# Antibody mutations against a Rhizobiaceae thermonuclease family protein

A loop phenylalanine, touched by both antibody chains, was the landmark of this site on a thermonuclease family protein from Rhizobiaceae. The binder was an antibody Fv. None of its variants was made or assayed, so all structures and outcomes here are predictions.

Target sequence: MAAEVLRIVDGDTLLVSARPWPQQTVEVFVRLRGIDAPEMKARCRQEREAATAARDRLVRLAGEGTSLLLTNVTGDKYFGRVVADVELPDGSNPAHDLIAAGLALPYDGGRKTSPRCGDAP

Starting Fv: VH: QVQLVQSGAEVKKPGSSVKVSCKASGGSVSQFIIHWVRQAPGQGLEWMGEIFSIFGIIDYNQRFKGRVTITADESTSTAYMELSSLRSEDTAVYYCARGVVSEKKPAVDIWGQGTLVTVSS VL: DIVMTQTPLSLSVTPGQPASISCRSSQSLLDFFDIDSLHWYLQKPGQSPQLLIYEASNRASGVPDRFSGSGSGTDFTLKISRVEAEDVGVYYCMQLFSEQRTFGQGTKLEIK

Predicted complex (target, then binder):
């Protein structure tokens, strides 16, 4: 399904305009399948800085106006968000780029057990 | 202005199936999520499932254990809910309702008029 | 499933007096946007439900300002500052946080 980026929300979530047919569009939030990016509103500065870095990388890869291909679209727990595989115009997968850059962790939908802030008081 | 118009009341025998239709006007059923909700006489609201047909995403209330099937026909702008293996406790008013997928309207906001299904021997 | 518990289940109010309805969820409804995915509906006698409040505190179009919603996380309140005869019906809270959408049991509002 073809889509256009409207906004990057954080390192693993985009707002897009999906166009299944030439005369039909729908706005939807897309979570990148297979990754977990740091939280923009995390309790510690280190995680917030990592979250900004992840988001900024995704902006460079797929900023506003970028054409995308969405595949394997499934529902998400949050109302109005879907999970998808995303392909950029050059055929690359931004989820792979973020993992390779050390900006996101692999994520399979399970429990998140790798806190970025550590346990130190 | 979107309106949802449902099929008429039905009387069914135990063990049979019922299929309720929900026709959207002023918009296409593919542009929003259609929820199905039922209400037994004198009881509260019970969510049955939903369809986001543009992505082929369908979610069911697990309490129905595969007795419910939700579909949509984009060419007629009509969603359907089929409940099989009917029991007397399935006697209820069945509603369809629109869920808007947008940053500005995240709620279930427009409801059909309801369809009374009576299951009696 | 997220359990939505409303209190009271029935409320009898003198016209012009305030009313307050509580909804508590078994887990936080704060969604991805830090917005509570909690919504309020009124079902007037013989009618379909209608949206009153979305995202805990925002009035739907055409809803009088005597209706207000508040709360966050797990504890939410719908208030009617001055009850009118047209406010009679059953009030439901609904969560859209989980894929398994759930309603509260309902609160019946009657005029004394």
């Amino acid at each position: 399904m073809a889509a256009e980026v409207l906004r990057i929300v954080d390192g693993d979530t985009l707002l897009v305009s999906a166009r299944p047919w030439p005369q039909q569009t729908v706005e939807v939030f897309v979570r990148l399948r297979g990754i977990d990016a740091p939280e923009m509103k995390a309790r510690c500065r280190q995680e917030r800085e990592a979250a900004t870095a992840a988001r900024d990388r995704l902006v460079r890869l797929a900023g506003e106006g970028t054409s995308l291909l969405l595949t394997n679209v499934t529902g998400d727990k949050y109302f109005g968000r879907v999970v998808a595989d995303v392909e950029l115009p050059d055929g690359s997968n931004p989820a792979h780029d973020l993992i390779a850059a050390g900006l996101a962790l692999p994520y399979d939908g399970g429990r998140k057990t790798s806190p970025r802030c550590g346990d130190a008081p | 202005q979107v309106q949802l118009v449902q099929s008429g009341a039905e009387v069914k025998k135990p063990g049979s199936s019922v299929k309720v239709s929900c026709k959207a006007s002023g918009g296409s059923v593919s542009q929003f999520i259609i929820h199905w909700v039922r209400q037994a006489p004198g009881q509260g609201l019970e969510w049955m499932g939903e369809i986001f047909s543009i992505f082929g995403i369908i979610d069911y209330n697990q309490r129905f254990k595969g007795r419910v099937t939700i579909t949509a026909d984009e060419s007629t702008s009509t969603a359907y809910m089929e409940l099989s293996s009917l029991r007397s406790e399935d006697t209820a008013v069945y509603y369809c309702a629109r869920g808007v997928v947008s940053e500005k309207k995240p709620a279930v906001d427009i409801w059909g008029q309801g369809t009374l299904v009576t299951v009696s021997s | 499933d997220i359990v939505m518990t409303q209190t009271p289940l029935s409320l009898s109010v003198t016209p012009g007096q305030p009313a307050s309805i509580s909804c508590r969820s078994s887990q936080s409804l704060l969604d991805f946007f830090d917005i509570d995915s909690l919504h309020w509906y009124l079902q007037k006698p013989g009618q379909s439900p209608q949206l009153l409040i979305y995202e805990a505190s925002n009035r739907a179009s055409g809803v009088p300002d005597r209706f207000s919603g508040s709360g966050s996380g797990t504890d939410f309140t719908l208030k009617i500052s001055r009850v009118e005869a047209e406010d009679v019906g059953v009030y439901y809270c609904m969560q859209l946080f989980s894929e398994q959408r759930t309603f509260g049991q309902g609160t019946k509002l009657e005029i004394k």

Binder residues carry HC (heavy chain) or LC (light chain), and unprefixed residues belong to the target. Numbering is sequential along each chain.

That phenylalanine, F79, initially lay against HC I33, HC P106, LC L96 and LC R101. The light chain also covered neighbouring Y78, while CDR-H2 rested on a hydrophobic patch including V26, V28 and V82. Each variant was compared with the parent, meaning the best design up to that point.

## HC G99->M and HC V100->A

This pair was predicted to be severely damaging. Both original CDR-H3 residues only grazed F79, and the variant could not be placed reliably on the target. Losing glycine's flexibility or valine's bulk may have reshaped the loop, but the contacts did not establish a cause.

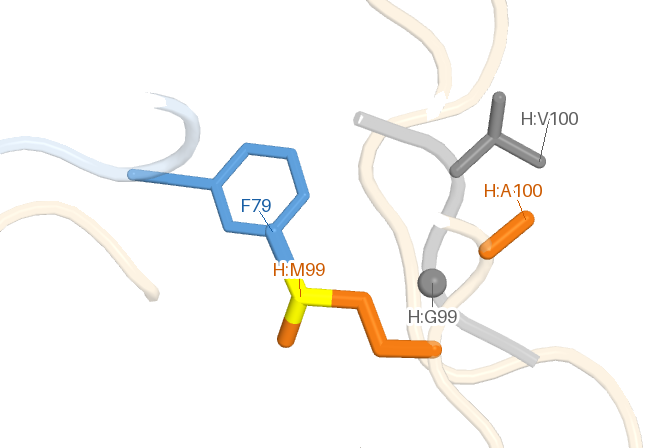
HC G99->M and HC V100->A beside F79, with old side chains in gray, new ones in orange and target residues in blue. These views use one predicted model apiece and draw its polar contacts as dashes; the text counts only contacts that most of the models share.

## HC F55->V and HC E103->Y

The modelled interaction got much weaker. In the parent, HC F55 in CDR-H2 reached M1, V28, V73 and V82, while HC E103 in CDR-H3 formed a salt bridge with R7 and touched F29. The variant had no dependable binding geometry. Valine was probably too short to span the patch, and tyrosine lacked the negative charge, so either mutation could have been responsible.

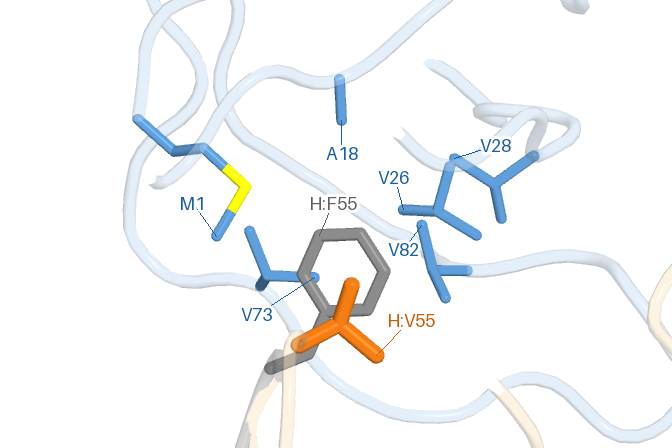
HC F55->V, overlaid on the parent's pose, among M1, A18, V26, V28, V73 and V82.

## HC I57->H and HC P106->F

These mutations were expected to hurt badly. HC I57 in CDR-H2 had rested against T74, G75 and V82, and HC P106 in CDR-H3 against F79. No convincing complex emerged for the variant. A polar imidazole may have suited the first site poorly, or a phenyl ring may have crowded the second.

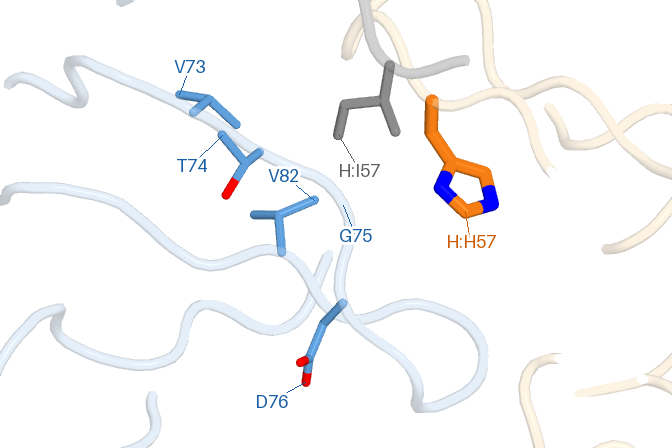
HC I57->H near V73, T74, G75, D76 and V82.

## HC Q31->A and HC P106->M

The predicted effect was strongly positive. HC M106 kept proline's contact with F79 and also reached F29, plausibly because a long, flexible side chain can adapt to both aromatic rings. In CDR-H1, HC Q31 had leaned on Q24, whereas alanine only brushed Q24 and V26.

Nearby, HC V101 shifted from V28 to F29 and F79, and HC E103 traded its F29 contact for a backbone hydrogen bond to E27. The two mutations' contributions could not be separated, and both were carried forward.

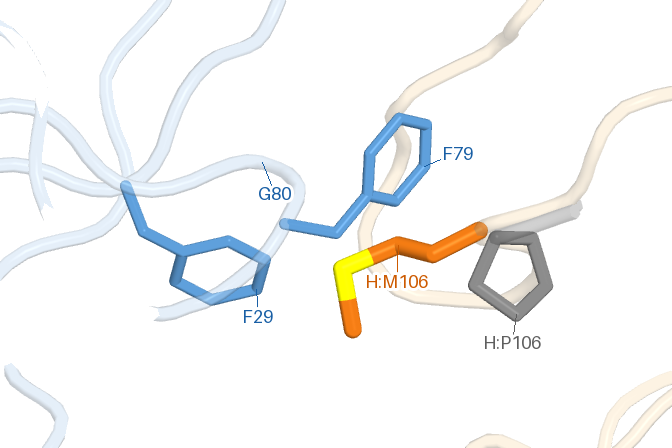
HC P106->M with F29, F79 and G80.

## HC S102->I and HC M106->F

This combination was predicted to destabilize the complex greatly. HC S102 had only skimmed E27 and F29, while HC M106 had bridged F29 and F79. The variant's placement was too uncertain to read new contacts. Phenylalanine at HC 106 again looked like a poor fit, although the bulkier isoleucine could also have disturbed the loop.

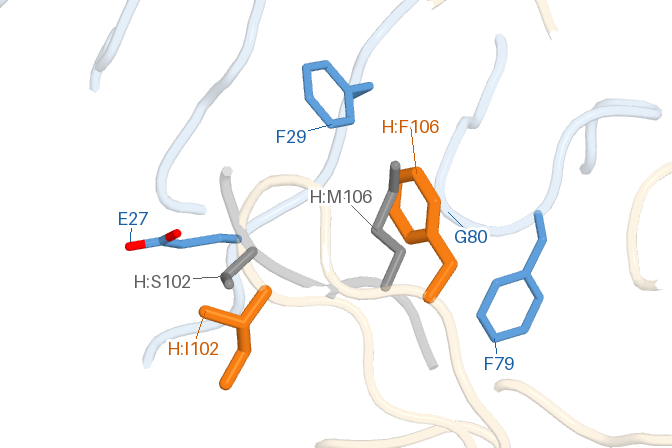
HC S102->I and HC M106->F near E27, F29, F79 and G80.

## HC M106->H and LC D31->L

Here the modelled interaction got weaker. Histidine retained F79 but gave up methionine's contact with F29, suggesting that a short, rigid ring could not serve both. In CDR-L1, leucine lay against Y78 as aspartate had, though nearby LC F33 lost touch with V9.

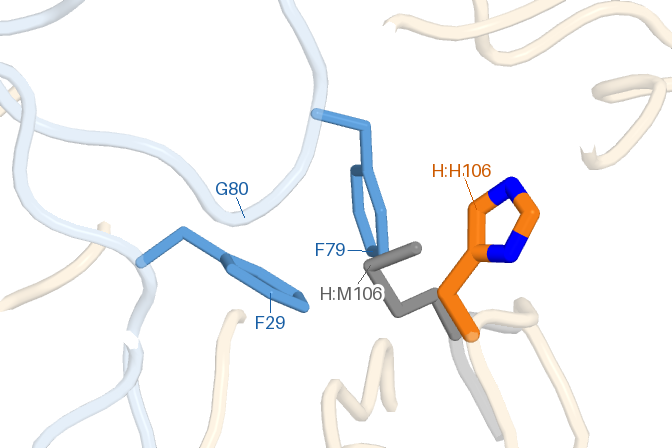
HC M106->H beside F29, F79 and G80.

## HC V101->T and HC M106->R

The pair was predicted to be advantageous. HC V101 had touched F29, F79 and G80. Threonine, similar in size but bearing a hydroxyl, kept only G80 among these and added a hydrogen bond to the E27 backbone. Arginine preserved methionine's contacts with F29 and F79 and extended to G80, as might be expected of a long chain whose flat, cationic tip suits aromatic surfaces.

HC A31 also settled against Q24, HC S102 against E27 and HC E103 against F29. The last lost its packing with R7 but kept the salt bridge. This variant became the parent.

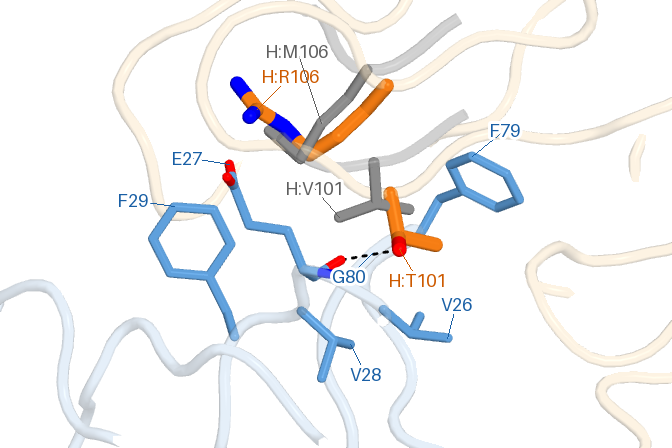
HC V101->T and HC M106->R with the V26 to F29 strand, F79 and G80.

## HC I57->K and HC E103->Y

The predicted effect was strongly negative. Lysine kept isoleucine's contact with G75 but lost T74. Tyrosine retained L15, F29 and the backbone hydrogen bond to E27, but replaced the R7 salt bridge with a hydrogen bond and packing. HC H35 also slipped off F79, and HC R106 off G80. Losing the charge pair, or putting a charge where isoleucine had packed, could explain the result.

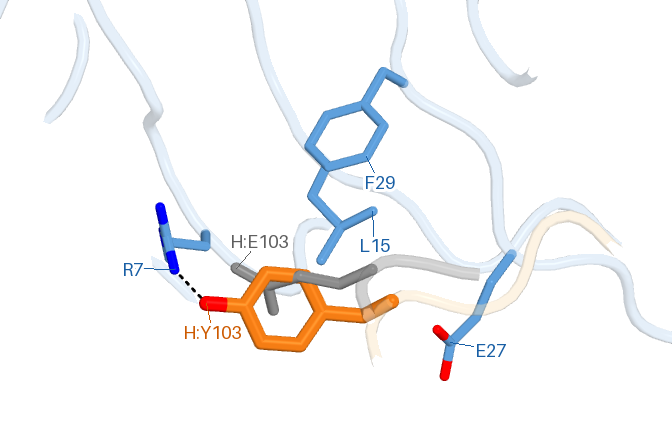
HC E103->Y among R7, L15, E27 and F29.

## HC K104->T and LC F33->L

These mutations were expected to help. Neither lysine nor threonine at HC 104 in CDR-H3 held a lasting contact with the target, and leucine in CDR-L1 touched F29 just as phenylalanine had. The contacts therefore left the gain unexplained. Both mutations passed into the new parent.

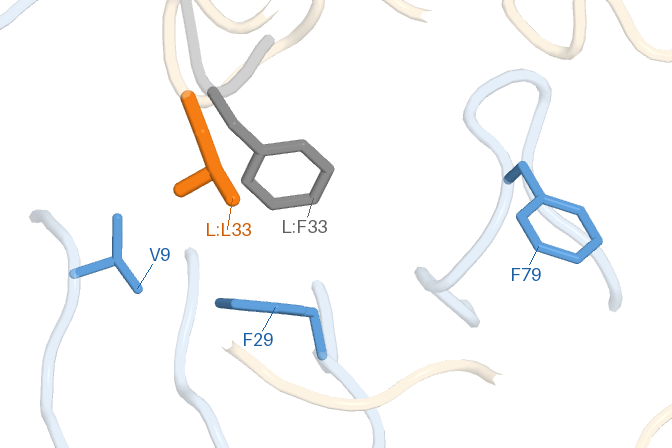
LC F33->L near V9, F29 and F79.

## HC T101->F and LC R101->K

This variant was predicted to destabilize the complex severely. Phenylalanine spread across E27, V28, F79 and G80, but could not make threonine's hydrogen bond. In CDR-L3, lysine scarcely reached F79, where arginine had packed. HC H35 also lost F79, HC E103 lost F29 and HC R106 lost G80. The large ring may have gained its contacts at its neighbours' expense.

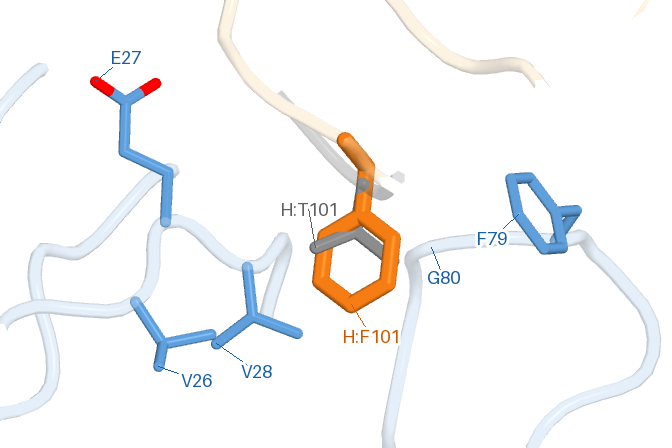
HC T101->F with V26, E27, V28, F79 and G80.

## HC F52->R and HC T101->V

The combination was predicted to be damaging. HC F52 in CDR-H2 had covered V26, V28 and V82, and arginine exchanged that packing for a hydrogen bond to the R81 backbone. Valine at HC 101 touched F29 and G80 but lacked the bond to E27. HC E103 shifted its packing from F29 to R7, and HC R106 lost G80. The new hydrogen bond apparently did not repay these losses.

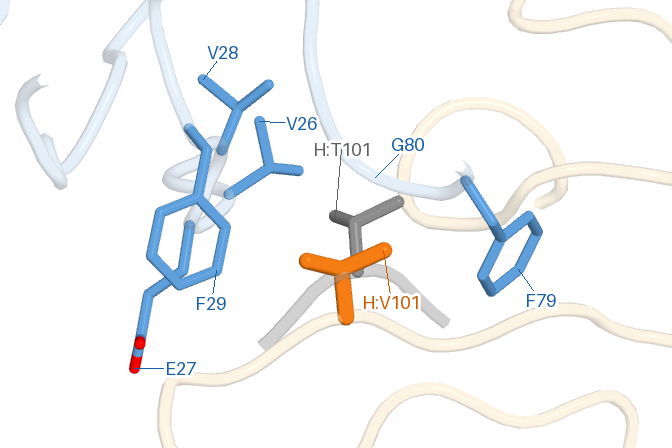
HC T101->V beside the V26 to F29 strand, F79 and G80.

## HC I54->V and HC A107->V

This pair was predicted to be tolerated, with essentially no change. Valine at HC 54 in CDR-H2 kept M1 and P20 but lost V26, while HC 107 in CDR-H3 only grazed F79 with either side chain. HC E103 lost its F29 contact. These sites seemed to accept small aliphatic changes, but the parent was retained.

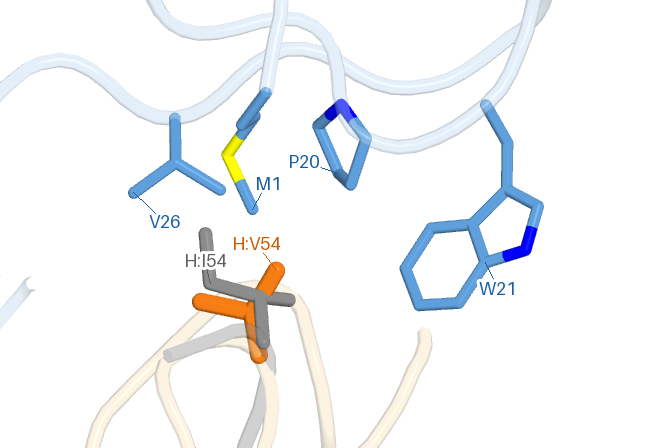
HC I54->V near M1, P20, W21 and V26.

## HC F52->Y and HC I54->Q

The modelled interaction became far weaker. Tyrosine merely brushed V26, E27 and V28, where phenylalanine had sat firmly on V26, V28 and V82. Glutamine kept M1 and P20 but lost V26. HC T101 gained F79, while HC R106 lost G80.

The tolerated valine at HC 54 had also lost V26, so that loss alone was an unlikely cause. Added polarity on a hydrophobic patch, from either mutation, was more plausible.

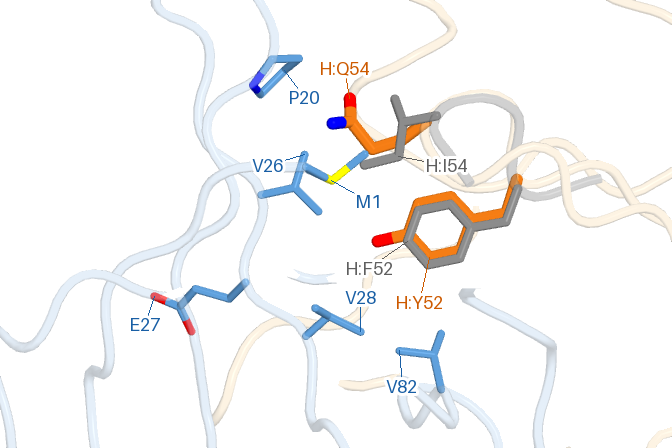
HC F52->Y and HC I54->Q with M1, P20, V26, E27, V28 and V82.

## HC T101->N and HC S102->T

These mutations were expected to hurt. Asparagine kept the hydrogen bond to the E27 backbone and added one to the G80 backbone. However, threonine at HC 102 only skimmed E27, where serine had packed. HC E103 lost F29, and HC R106 lost both F29 and G80. Slightly larger side chains may have loosened the loop's fit by more than the extra bond was worth.

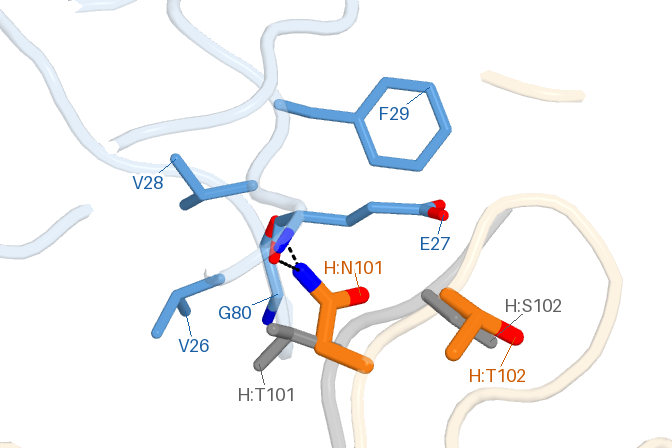
HC T101->N and HC S102->T along V26 to F29 and G80.

## The resulting design

The best design overall carried HC Q31->A, HC V101->T, HC K104->T, HC P106->R and LC F33->L. Its modelled interaction was much stronger than that of the starting Fv, and its interface was predicted with confidence.

Final Fv: VH: QVQLVQSGAEVKKPGSSVKVSCKASGGSVSAFIIHWVRQAPGQGLEWMGEIFSIFGIIDYNQRFKGRVTITADESTSTAYMELSSLRSEDTAVYYCARGVTSETKRAVDIWGQGTLVTVSS VL: DIVMTQTPLSLSVTPGQPASISCRSSQSLLDFLDIDSLHWYLQKPGQSPQLLIYEASNRASGVPDRFSGSGSGTDFTLKISRVEAEDVGVYYCMQLFSEQRTFGQGTKLEIK

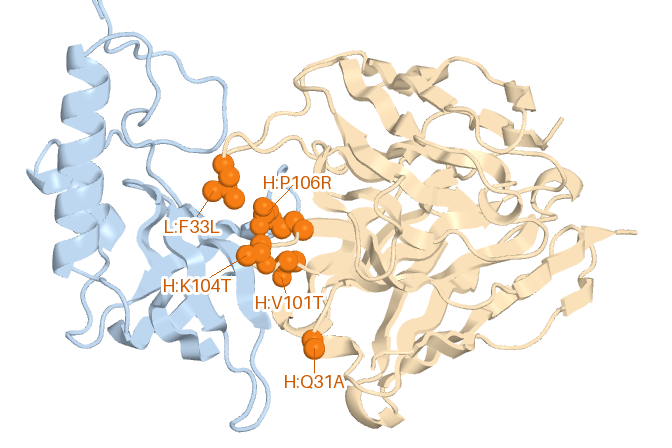
The whole final complex, with the target in pale blue, the binder in pale orange and side chains that differ from the start as orange spheres.

## What this target wants from a binder

The predictions favored enclosing F79 with HC I33, HC H35, LC L96, LC R101 and a long, flexible residue at HC 106 that also reached F29, such as methionine or the final arginine. LC F32 and LC F97 supplied aromatic packing for Y78. At HC 101, they favored a small hydrogen-bonding side chain, threonine, facing the E27 backbone.

Over the valine-rich patch and its edges, the preferred CDR-H2 stayed hydrophobic, with phenylalanines at HC 52 and HC 55, isoleucine or valine at HC 54, and isoleucine at HC 57. Acidic HC E103 and LC D34 paired with R7 and K41.

The predictions argued against polar residues at those CDR-H2 positions, aromatic rings at HC 101 or HC 106, losing the R7 salt bridge, and altering HC G99 together with HC V100. Because every mutation came with a partner, these preferences remained inferences. Extra contacts were not expected to help when they came at the cost of the surrounding packing.